Nanobody swaps against a putative MAP3K7-like protein from Sycon ciliatum, mutant by mutant

Target, putative mitogen-activated protein kinase kinase kinase 7-like (possibly one domain of it): MTRGVGTLRWKSPESVRGEHYNEKADIYSYGVVLWEIFTRQTPYGHLKRETDVEKAIENGHQLPIPPAMPYDYRHLVEACLRPKAANRPCFSDILHDLEVQQVNA

Binder, the starting nanobody, with both chains numbered sequentially: QVQLVESGGGLVQAGGSLRLSCAASGSIDNIIIMGWYRQAPGKQRELVAAIVRNYPPAYADSVKGRFTLSRDNAKNTVYLQMNSLKPEDTAVYYCNVFAGSFYWGQGTQVTVSS

A model of the two together, with the target as the first chain:
């Protein structure tokens, strides 16, 4: 997704700051979607103003991860949501982990 | 470099049904999420349903039991069967795919009249 209404809550911190970004920004967004799929909640849903959402993302506020999230799922979410893009897994790492841990053809 | 083509939206009366389709093409070999979000005017975009590779389909609580997500892997198409539609289901529905990058469709309008 490029620019458009309603995409802010999925943006990486570097994207919100207007910095140059690469594929790692989309890895962050993947982490947000995994979080949504498990929790069925809107990212930063308690923040109604977009400027508050921007500040939370820029400041590295973590989405709250419920204790019920399974360990392997939680680990993946946390890794994708790391504030520094360089510390996030690349897509090939994610594919490999999915193939090793559970495979559904 | 994934292209998404959405179809199936429209106007329907409450209690009715619609079936949305999202066909993916291009560099599609490594798709690990396919699903649907929706956004009503003045509201936040919200998850409706998604299939994540290696996990069962997930549904928003508001649609569980009424909507069914299915995938045709041969066509790289995901379908959202929407039954027992309510006026609060009125929104633009967006297809979403993750395959190393996120891809969003242009959206298809669903309008449920009372």
């Amino acid at each position: 997704m490029t620019r458009g209404v309603g995409t802010l809550r999925w943006k990486s911190p570097e994207s919100v700051r207007g910095e140059h970004y690469n594929e790692k920004a989309d890895i962050y967004s993947y982490g947000v979607v995994l979080w949504e799929i498990f929790t069925r909640q809107t990212p930063y849903g308690h923040l109604k103003r977009e400027t508050d959402v921007e500040k939370a993302i820029e400041n590295g506020h973590q989405l709250p991860i419920p204790p019920a999230m399974p360990y392997d799922y939680r680990h993946l979410v946390e890794a994708c949501l790391r504030p520094k893009a360089a510390n996030r897994p690349c897509f090939s790492d994610i594919l490999h982990d999915l193939e090793v841990q559970q495979v559904n053809a | 470099q994934v292209q998404l083509v959405e179809s199936g939206g429209g106007l329907v009366q409450a209690g009715g049904s619609l079936r949305l389709s999202c066909a993916a093409s291009g560099s599609i070999d490594n798709i690990i999420i396919m699903g649907w979000y929706r956004q009503a005017p003045g509201k936040q975009r919200e998850l409706v349903a998604a299939i994540v590779r290696n996990y069962p389909p997930a549904y928003a609580d508001s649609v569980k039991g009424r909507f069914t997500l299915s995938r045709d892997n041969a066509k790289n198409t995901v379908y959202l069967q929407m039954n027992s539609l309510k006026p609060e289901d009125t929104a633009v529905y967006y297809c979403n795919v993750f395959a190393g990058s996120f891809y969003w469709g242009q959206g298809t309008q669903v309008t449920v009249s009372s």

Everything below, structures and outcomes alike, comes from computer models, and no effect has been tested at the bench.

1. Ile32 to Lys plus Ile33 to Val seems to diminish predicted affinity by a wide margin, so the starting design stayed the incumbent. Both positions are in CDR1. Ile32 had rested on the target's Tyr30, Phe91 and Leu98, and Ile33 on its Tyr30 and Val33. The model could not place the mutant reliably, so its new contacts are unknown. A charged Lys in a greasy spot is a likely culprit, though the pair was not separated.

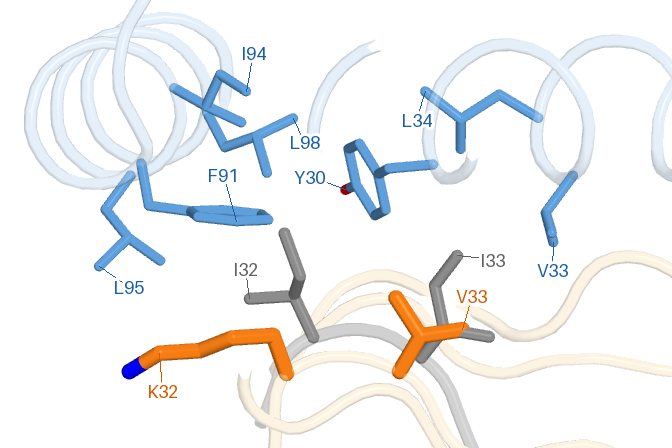
Close-up of Ile32 to Lys and Ile33 to Val near target Tyr30, Val33, Phe91 and Leu98, with the old side chains gray, the new ones orange and the target's residues blue. Only one of the repeated predictions is pictured each time, with dashes for its possible hydrogen bonds; the text counts only contacts that most of the models share.

2. Arg53 to Pro, when placed in the incumbent, shifted predicted binding to the target very favorably, and Pro53 was carried forward. This CDR2 Arg had formed a salt bridge with the target's Glu99; Pro53 sat against Leu98 instead. Binder Tyr55 picked up Pro70, while Val52 lost Ile37 and Asn54 lost its hydrogen bond to the backbone of Leu98. A nonpolar residue may simply suit Leu98 better, but the contacts don't account for so large a gain.

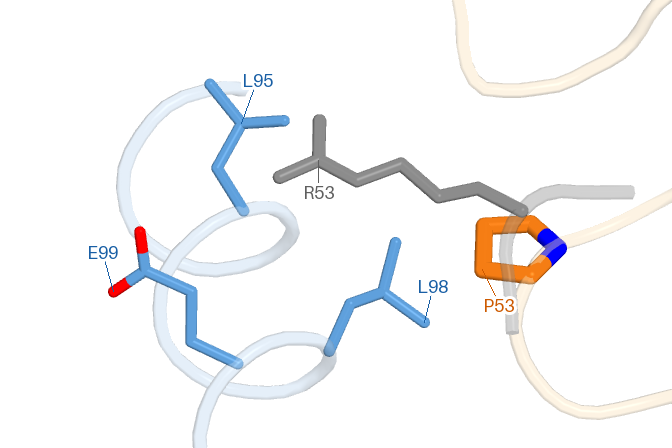
Close-up of Arg53 to Pro with target Leu95, Leu98 and Glu99.

3. According to the prediction, the Tyr55 to Ser, Phe102 to Val mutant binds the target far worse than the incumbent, which was kept. Tyr55, in CDR2, had covered the target's Pro70 and Tyr73; Phe102, in CDR3, had covered Ser29, Tyr30 and Val33. No dependable pose came back. Both swaps shrink an aromatic side chain, which probably leaves part of the target uncovered, but the two can't be told apart.

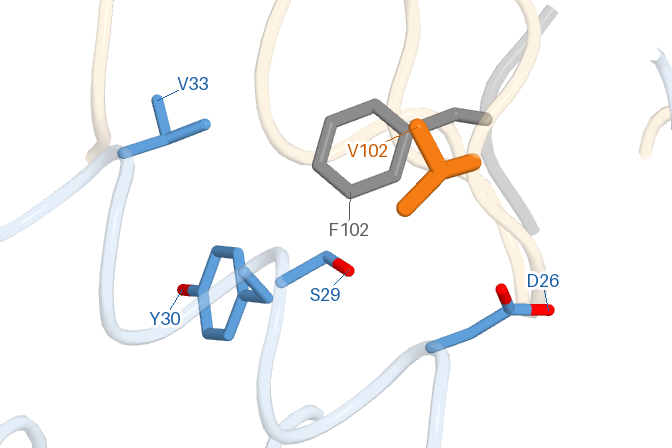
Close-up of Phe102 to Val with target Asp26, Ser29, Tyr30 and Val33.

4. Our model estimated that Ile32 to Lys, Ile33 to Val and Phe102 to Ser together strongly diminished binding, and the incumbent held. Before the change, these residues formed a nonpolar patch over the target's Tyr30, Val33, Ile37, Phe91 and Leu98. The mutant's placement was again too uncertain to read. Putting a charge and a small polar group into that patch is a reasonable explanation, with no way to divide the blame.

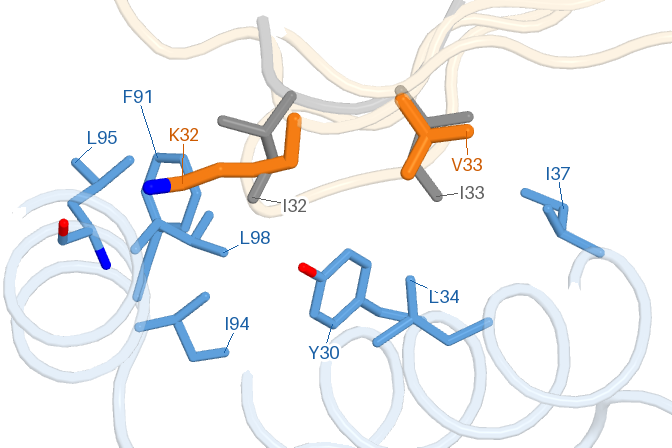
Close-up of Ile32 to Lys and Ile33 to Val, laid onto the earlier design's pose, with target Tyr30, Ile37, Phe91 and Leu98.

5. In the Phe102 to Tyr mutant, predicted recognition of the target was much poorer, so Phe102 stayed. This one is a single swap. Tyr102 kept the target's Ser29 and Val33 and reached Asp26, but lost Tyr30, and binder Tyr55 let go of Pro70. New framework contacts, from Tyr37 to Trp10, Gln44 to Arg9 and Arg45 to the backbone of Val5, did not make up for it. The extra hydroxyl may be unwelcome in a largely nonpolar contact.

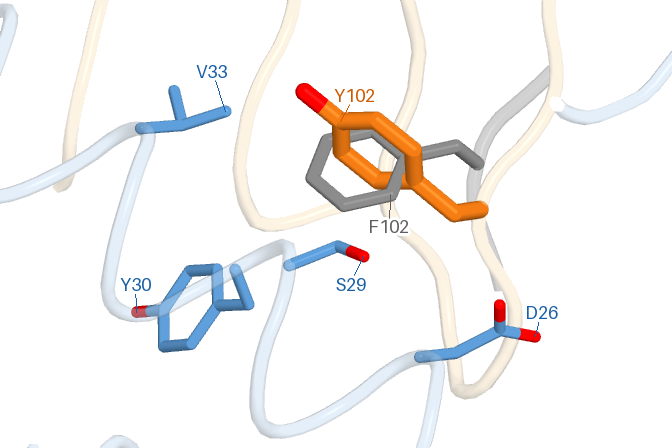
Close-up of Phe102 to Tyr with target Asp26, Ser29, Tyr30 and Val33.

6. Ile33 to Val, Ser101 to Asp and Phe102 to Lys seem, as a set, to diminish predicted affinity severely, and none was kept. Ser101, in CDR3, had hydrogen-bonded to the target's Asp26, while Ile33 and Phe102 both lay against Tyr30 and Val33. The mutant had no trustworthy pose. An Asp facing Asp26 would be expected to repel it, though the other two swaps may have contributed.

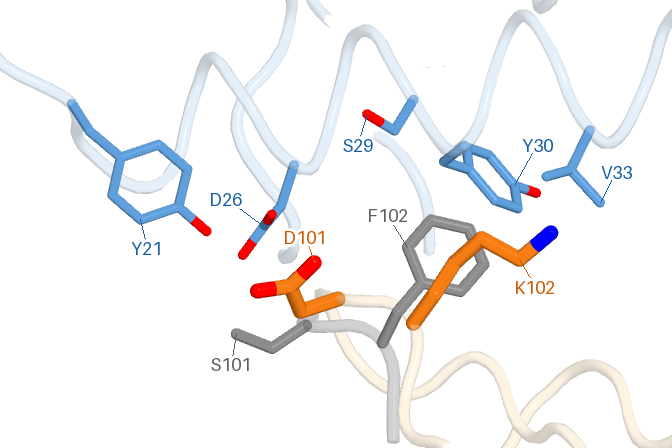
Close-up of Phe102 to Lys and Ser101 to Asp, laid onto the earlier design's pose, with target Asp26, Ser29, Tyr30 and Val33.

7. Ile32 to Leu, Phe98 to Ala and Phe102 to Met, when placed in the incumbent, shifted predicted binding very unfavorably, so all three were dropped. Leu32 traded the target's Leu98 for Ile94 and Leu95. Met102 kept its old neighbors and added Asp26, including a hydrogen bond from its backbone. Ala98, in CDR3, held only Tyr30, where Phe98 had also met Asp26 and Phe91. That lost bulk is the plainest suspect, but it was not isolated.

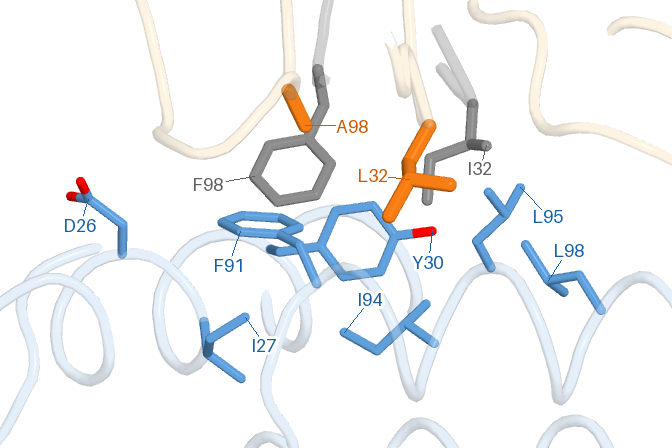
Close-up of Ile32 to Leu and Phe98 to Ala with target Asp26, Tyr30, Phe91, Ile94 and Leu95.

8. According to the prediction, the Ala50 to Ser, Tyr55 to Glu mutant binds the target far worse than the incumbent, which remained in place. Ser50, in CDR2, still touched the target's Ile37. Glu55 made no lasting contact, where Tyr55 had covered Pro70 and Tyr73, and binder Asp61 lost its salt bridge with Arg40. Swapping an aromatic ring for a charge probably hurt, though Ser50 can't be cleared.

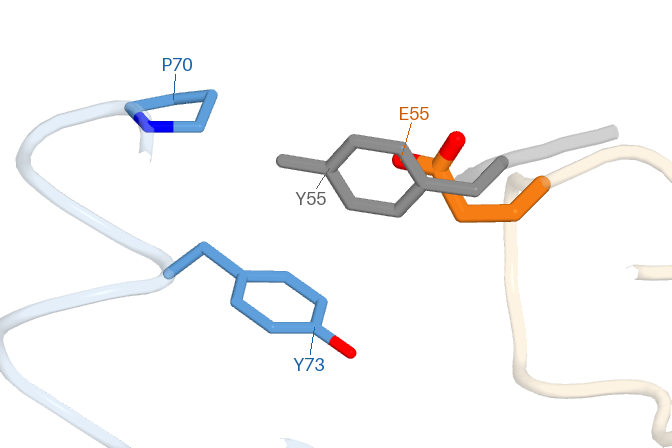
Close-up of Tyr55 to Glu with target Pro70 and Tyr73.

9. Our model estimated that Tyr55 to Met, Ser101 to Arg and Phe102 to Met together boosted binding, and all three were carried forward. Met55 kept the target's Tyr73 but lost Pro70. Arg101 replaced Ser101's hydrogen bond to Asp26 with a salt bridge and also reached Glu23. Met102 gave up Val33, kept Ser29 and Tyr30, and gained a backbone hydrogen bond to Asp26. A positive charge beside two acidic residues makes sense, but the credit belongs to the set.

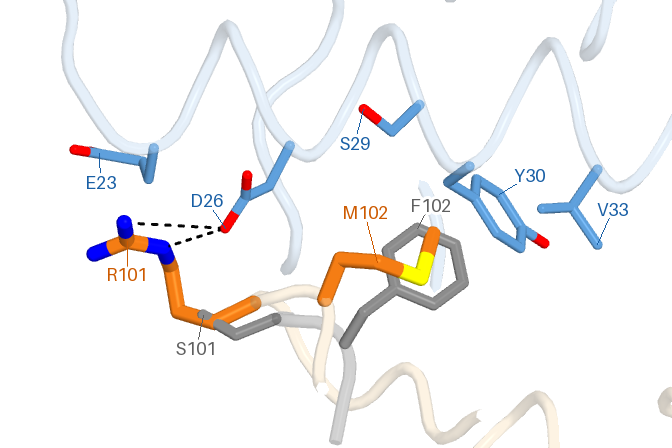
Close-up of Phe102 to Met and Ser101 to Arg with target Glu23, Asp26, Ser29 and Tyr30.

10. In the Ala58 to Ser, Phe98 to Met mutant, predicted recognition of the target was much poorer, and the incumbent was unchanged. Ser58, in CDR2, gained a hydrogen bond to the backbone of the target's Ile37, where Ala58 had made only light contact. Met98 kept Tyr30 but lost Asp26 and Phe91. Losing the aromatic ring may have outweighed the new hydrogen bond, although the swaps were made together.

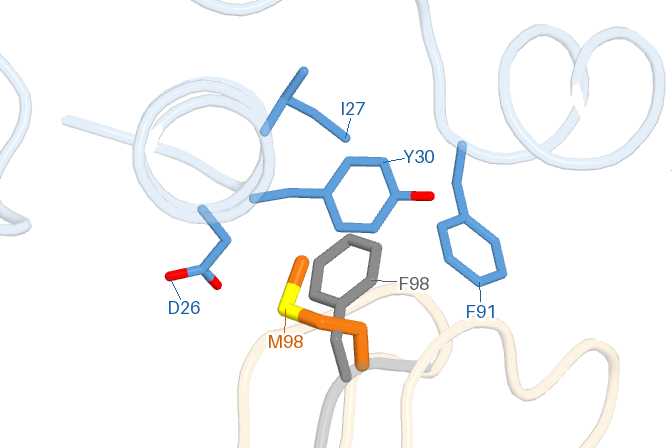
Close-up of Phe98 to Met with target Asp26, Tyr30 and Phe91.

11. Ile33 to Arg plus Asn96 to Asp seems to diminish predicted affinity heavily, so neither was kept. Arg33 still lay against the target's Tyr30 and Val33. Asp96, in CDR3, lost Asn96's faint contact with Val33, and binder Phe98 lost Asp26. Asn54 gained a hydrogen bond to Gln101. The contacts changed too little to explain the size of the drop; a charge held against nonpolar neighbors is one plausible cost.

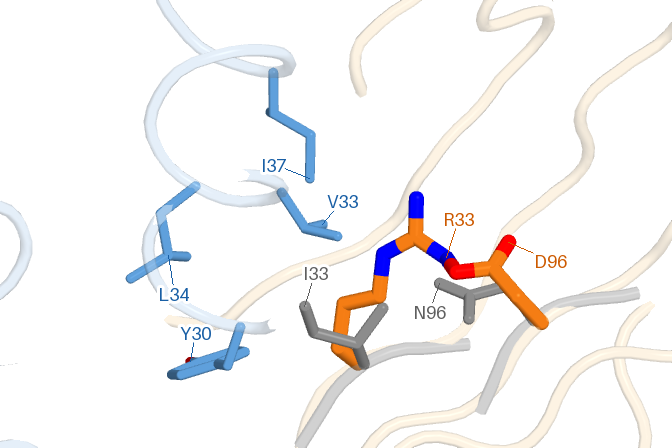
Close-up of Ile33 to Arg and Asn96 to Asp with target Tyr30 and Val33.

12. Asp29 to Ser and Ile33 to Leu, when placed in the incumbent, shifted predicted binding favorably, and both were carried forward. Position 29, in CDR1, had no steady contact with the target before or after. Leu33 met the same Tyr30 and Val33 as Ile33 had. The only new contact was from binder Phe98 to Ile27. That is a thin explanation, and the swaps were not separated.

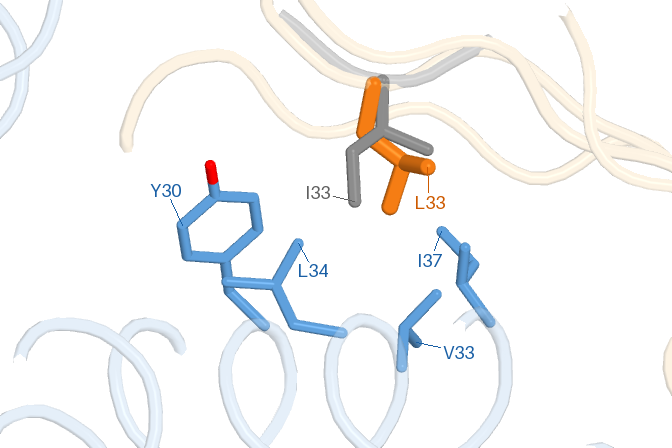
Close-up of Ile33 to Leu with target Tyr30 and Val33.

13. According to the prediction, the Pro53 to Leu mutant binds the target about as well as the incumbent, which kept its Pro53. Leu53 lay more firmly against the target's Leu98, which Pro53 had only grazed. Both side chains are nonpolar, which may be why the exchange was neutral.

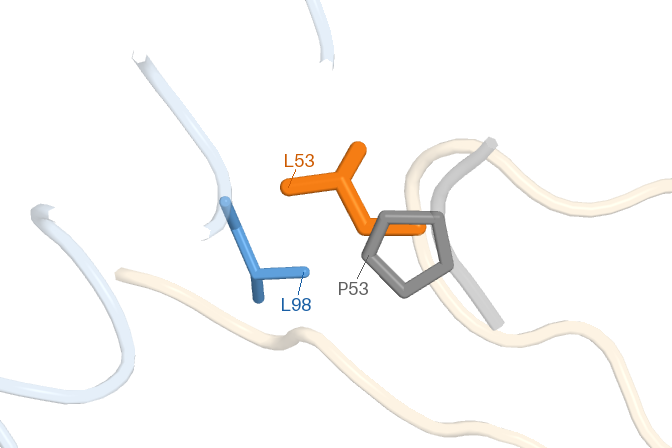
Close-up of Pro53 to Leu with target Leu98.

14. Our model estimated that Ile32 to Leu, Ala58 to Gly and Phe98 to Leu together diminished binding, and the incumbent held. Leu32 gained a backbone hydrogen bond to the target's Tyr30, plus Ile94 and Leu95, but lost Leu98. Leu98 of the binder kept Tyr30 and Phe91 while losing Asp26 and Ile27. Gly58 did little, and binder Tyr59 lost its backbone hydrogen bond to Arg40. A smaller, non-aromatic residue at 98 may cover less, but no single swap can be blamed.

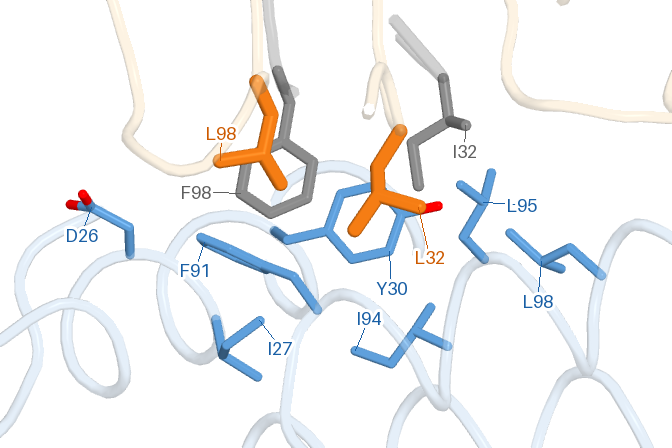
Close-up of Ile32 to Leu and Phe98 to Leu with target Asp26, Ile27, Tyr30, Phe91 and Leu95.

15. In the Ala99 to Val, Gly100 to Leu, Met102 to Tyr mutant, predicted recognition of the target was much poorer, and Met102 stayed. Ala99 and Gly100, both in CDR3, had only brushed the target, near Phe91 and, for Gly100, also Glu23 and Asp26. Met102 had held Asp26, Ser29 and Tyr30. The mutant could not be placed with confidence. Added bulk in a close-fitting loop is a likely problem, shared among three swaps.

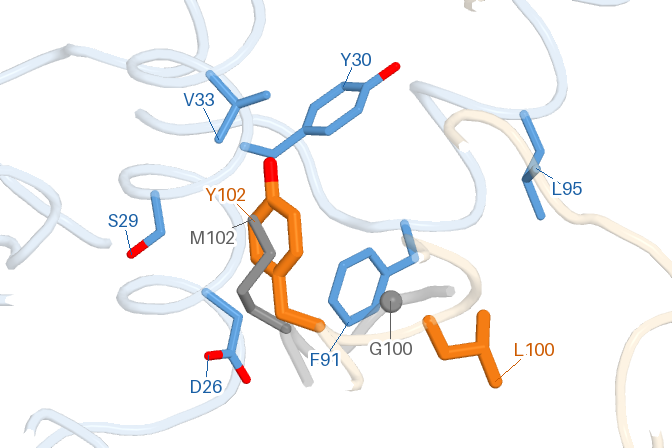
Close-up of Met102 to Tyr and Gly100 to Leu with target Asp26, Ser29, Tyr30 and Phe91.

16. Ile32 to Tyr seems to diminish predicted affinity greatly, so Ile32 was retained. Made alone, this swap kept the target's Phe91 and Leu98, added Leu95, and replaced side-chain contact with Tyr30 by a backbone hydrogen bond. Nearby, binder Asn30 lost Phe91, Phe98 lost Asp26, and Trp104 lost Trp10. The larger ring may have disturbed its neighbors.

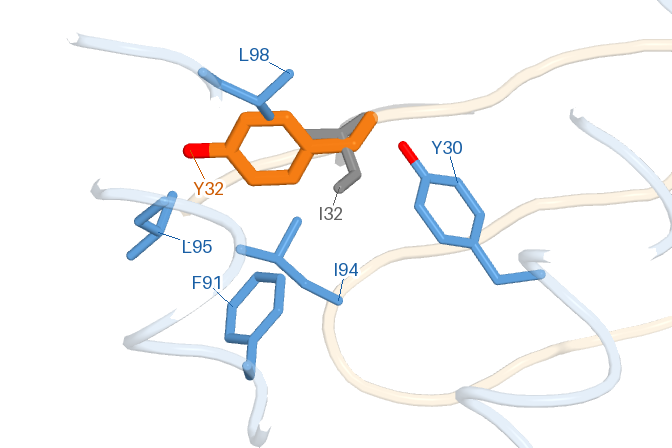
Close-up of Ile32 to Tyr with target Tyr30, Phe91, Leu95 and Leu98.

17. Met55 to Tyr, Arg101 to Ser and Met102 to Phe, when placed in the incumbent, shifted predicted binding very unfavorably, and none was adopted. These swaps restore the starting residues at all three positions. Tyr55 kept the target's Tyr73, but Ser101 only skimmed Asp26, and Phe102 regained Val33 at the cost of Asp26 and its backbone hydrogen bond. Losing the opposite charge next to Asp26 probably matters, though again the three moved together.

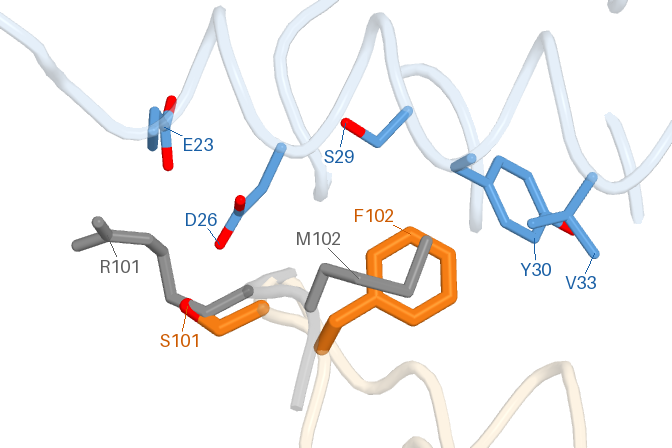
Close-up of Met102 to Phe and Arg101 to Ser with target Glu23, Asp26, Ser29, Tyr30 and Val33.

The overall best is therefore the mutant from paragraph 12, carrying Ser29, Leu33, Pro53, Met55, Arg101 and Met102. It is predicted to bind far better than the starting design.

Final design: QVQLVESGGGLVQAGGSLRLSCAASGSISNIILMGWYRQAPGKQRELVAAIVPNMPPAYADSVKGRFTLSRDNAKNTVYLQMNSLKPEDTAVYYCNVFAGRMYWGQGTQVTVSS

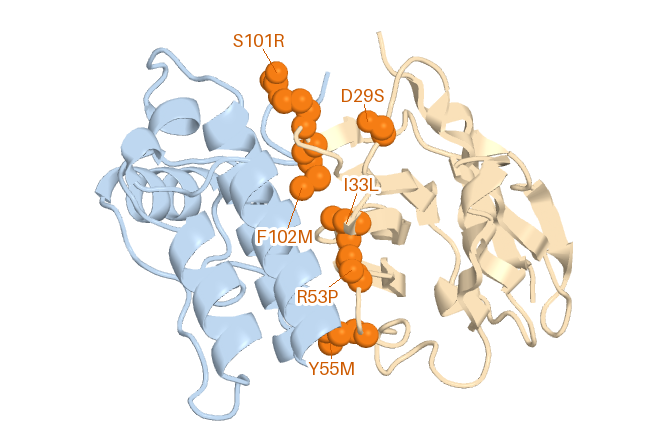
The whole final complex, with the target pale blue, the binder pale orange and the side chains that differ from the start as orange spheres.

What this target wants, as far as the predictions go, is a nonpolar center with a positive charge at one edge.

The center is the target's Tyr30, Val33, Phe91 and Leu98. Ile is favored at binder position 32: Tyr lost on its own, and Lys and Leu lost in company. Position 33 favors a nonpolar residue, with Leu in the best design; Val appeared only in losing sets, and so did Arg. Keep Phe at 98, since Ala, Met and Leu all came with losses, though never alone.

At the edge, Arg101 suits the target's Asp26 and Glu23, and Asp is best avoided there. Met102 works alongside it. Phe served at 102 in the earlier designs, but Tyr in its place was costly by itself, and Val, Ser and Lys fell in combinations.

Around the rim, position 53 favors a nonpolar residue near Leu98, with Pro and Leu about equal. Position 55 wants something sizeable against Tyr73, such as Met, rather than Ser or Glu. Adding bulk at 99 and 100 looks risky. Framework residues Tyr37, Gln44, Arg45, Leu47 and Trp104 also touch the target, but they were never varied, so leaving them alone is the cautious choice.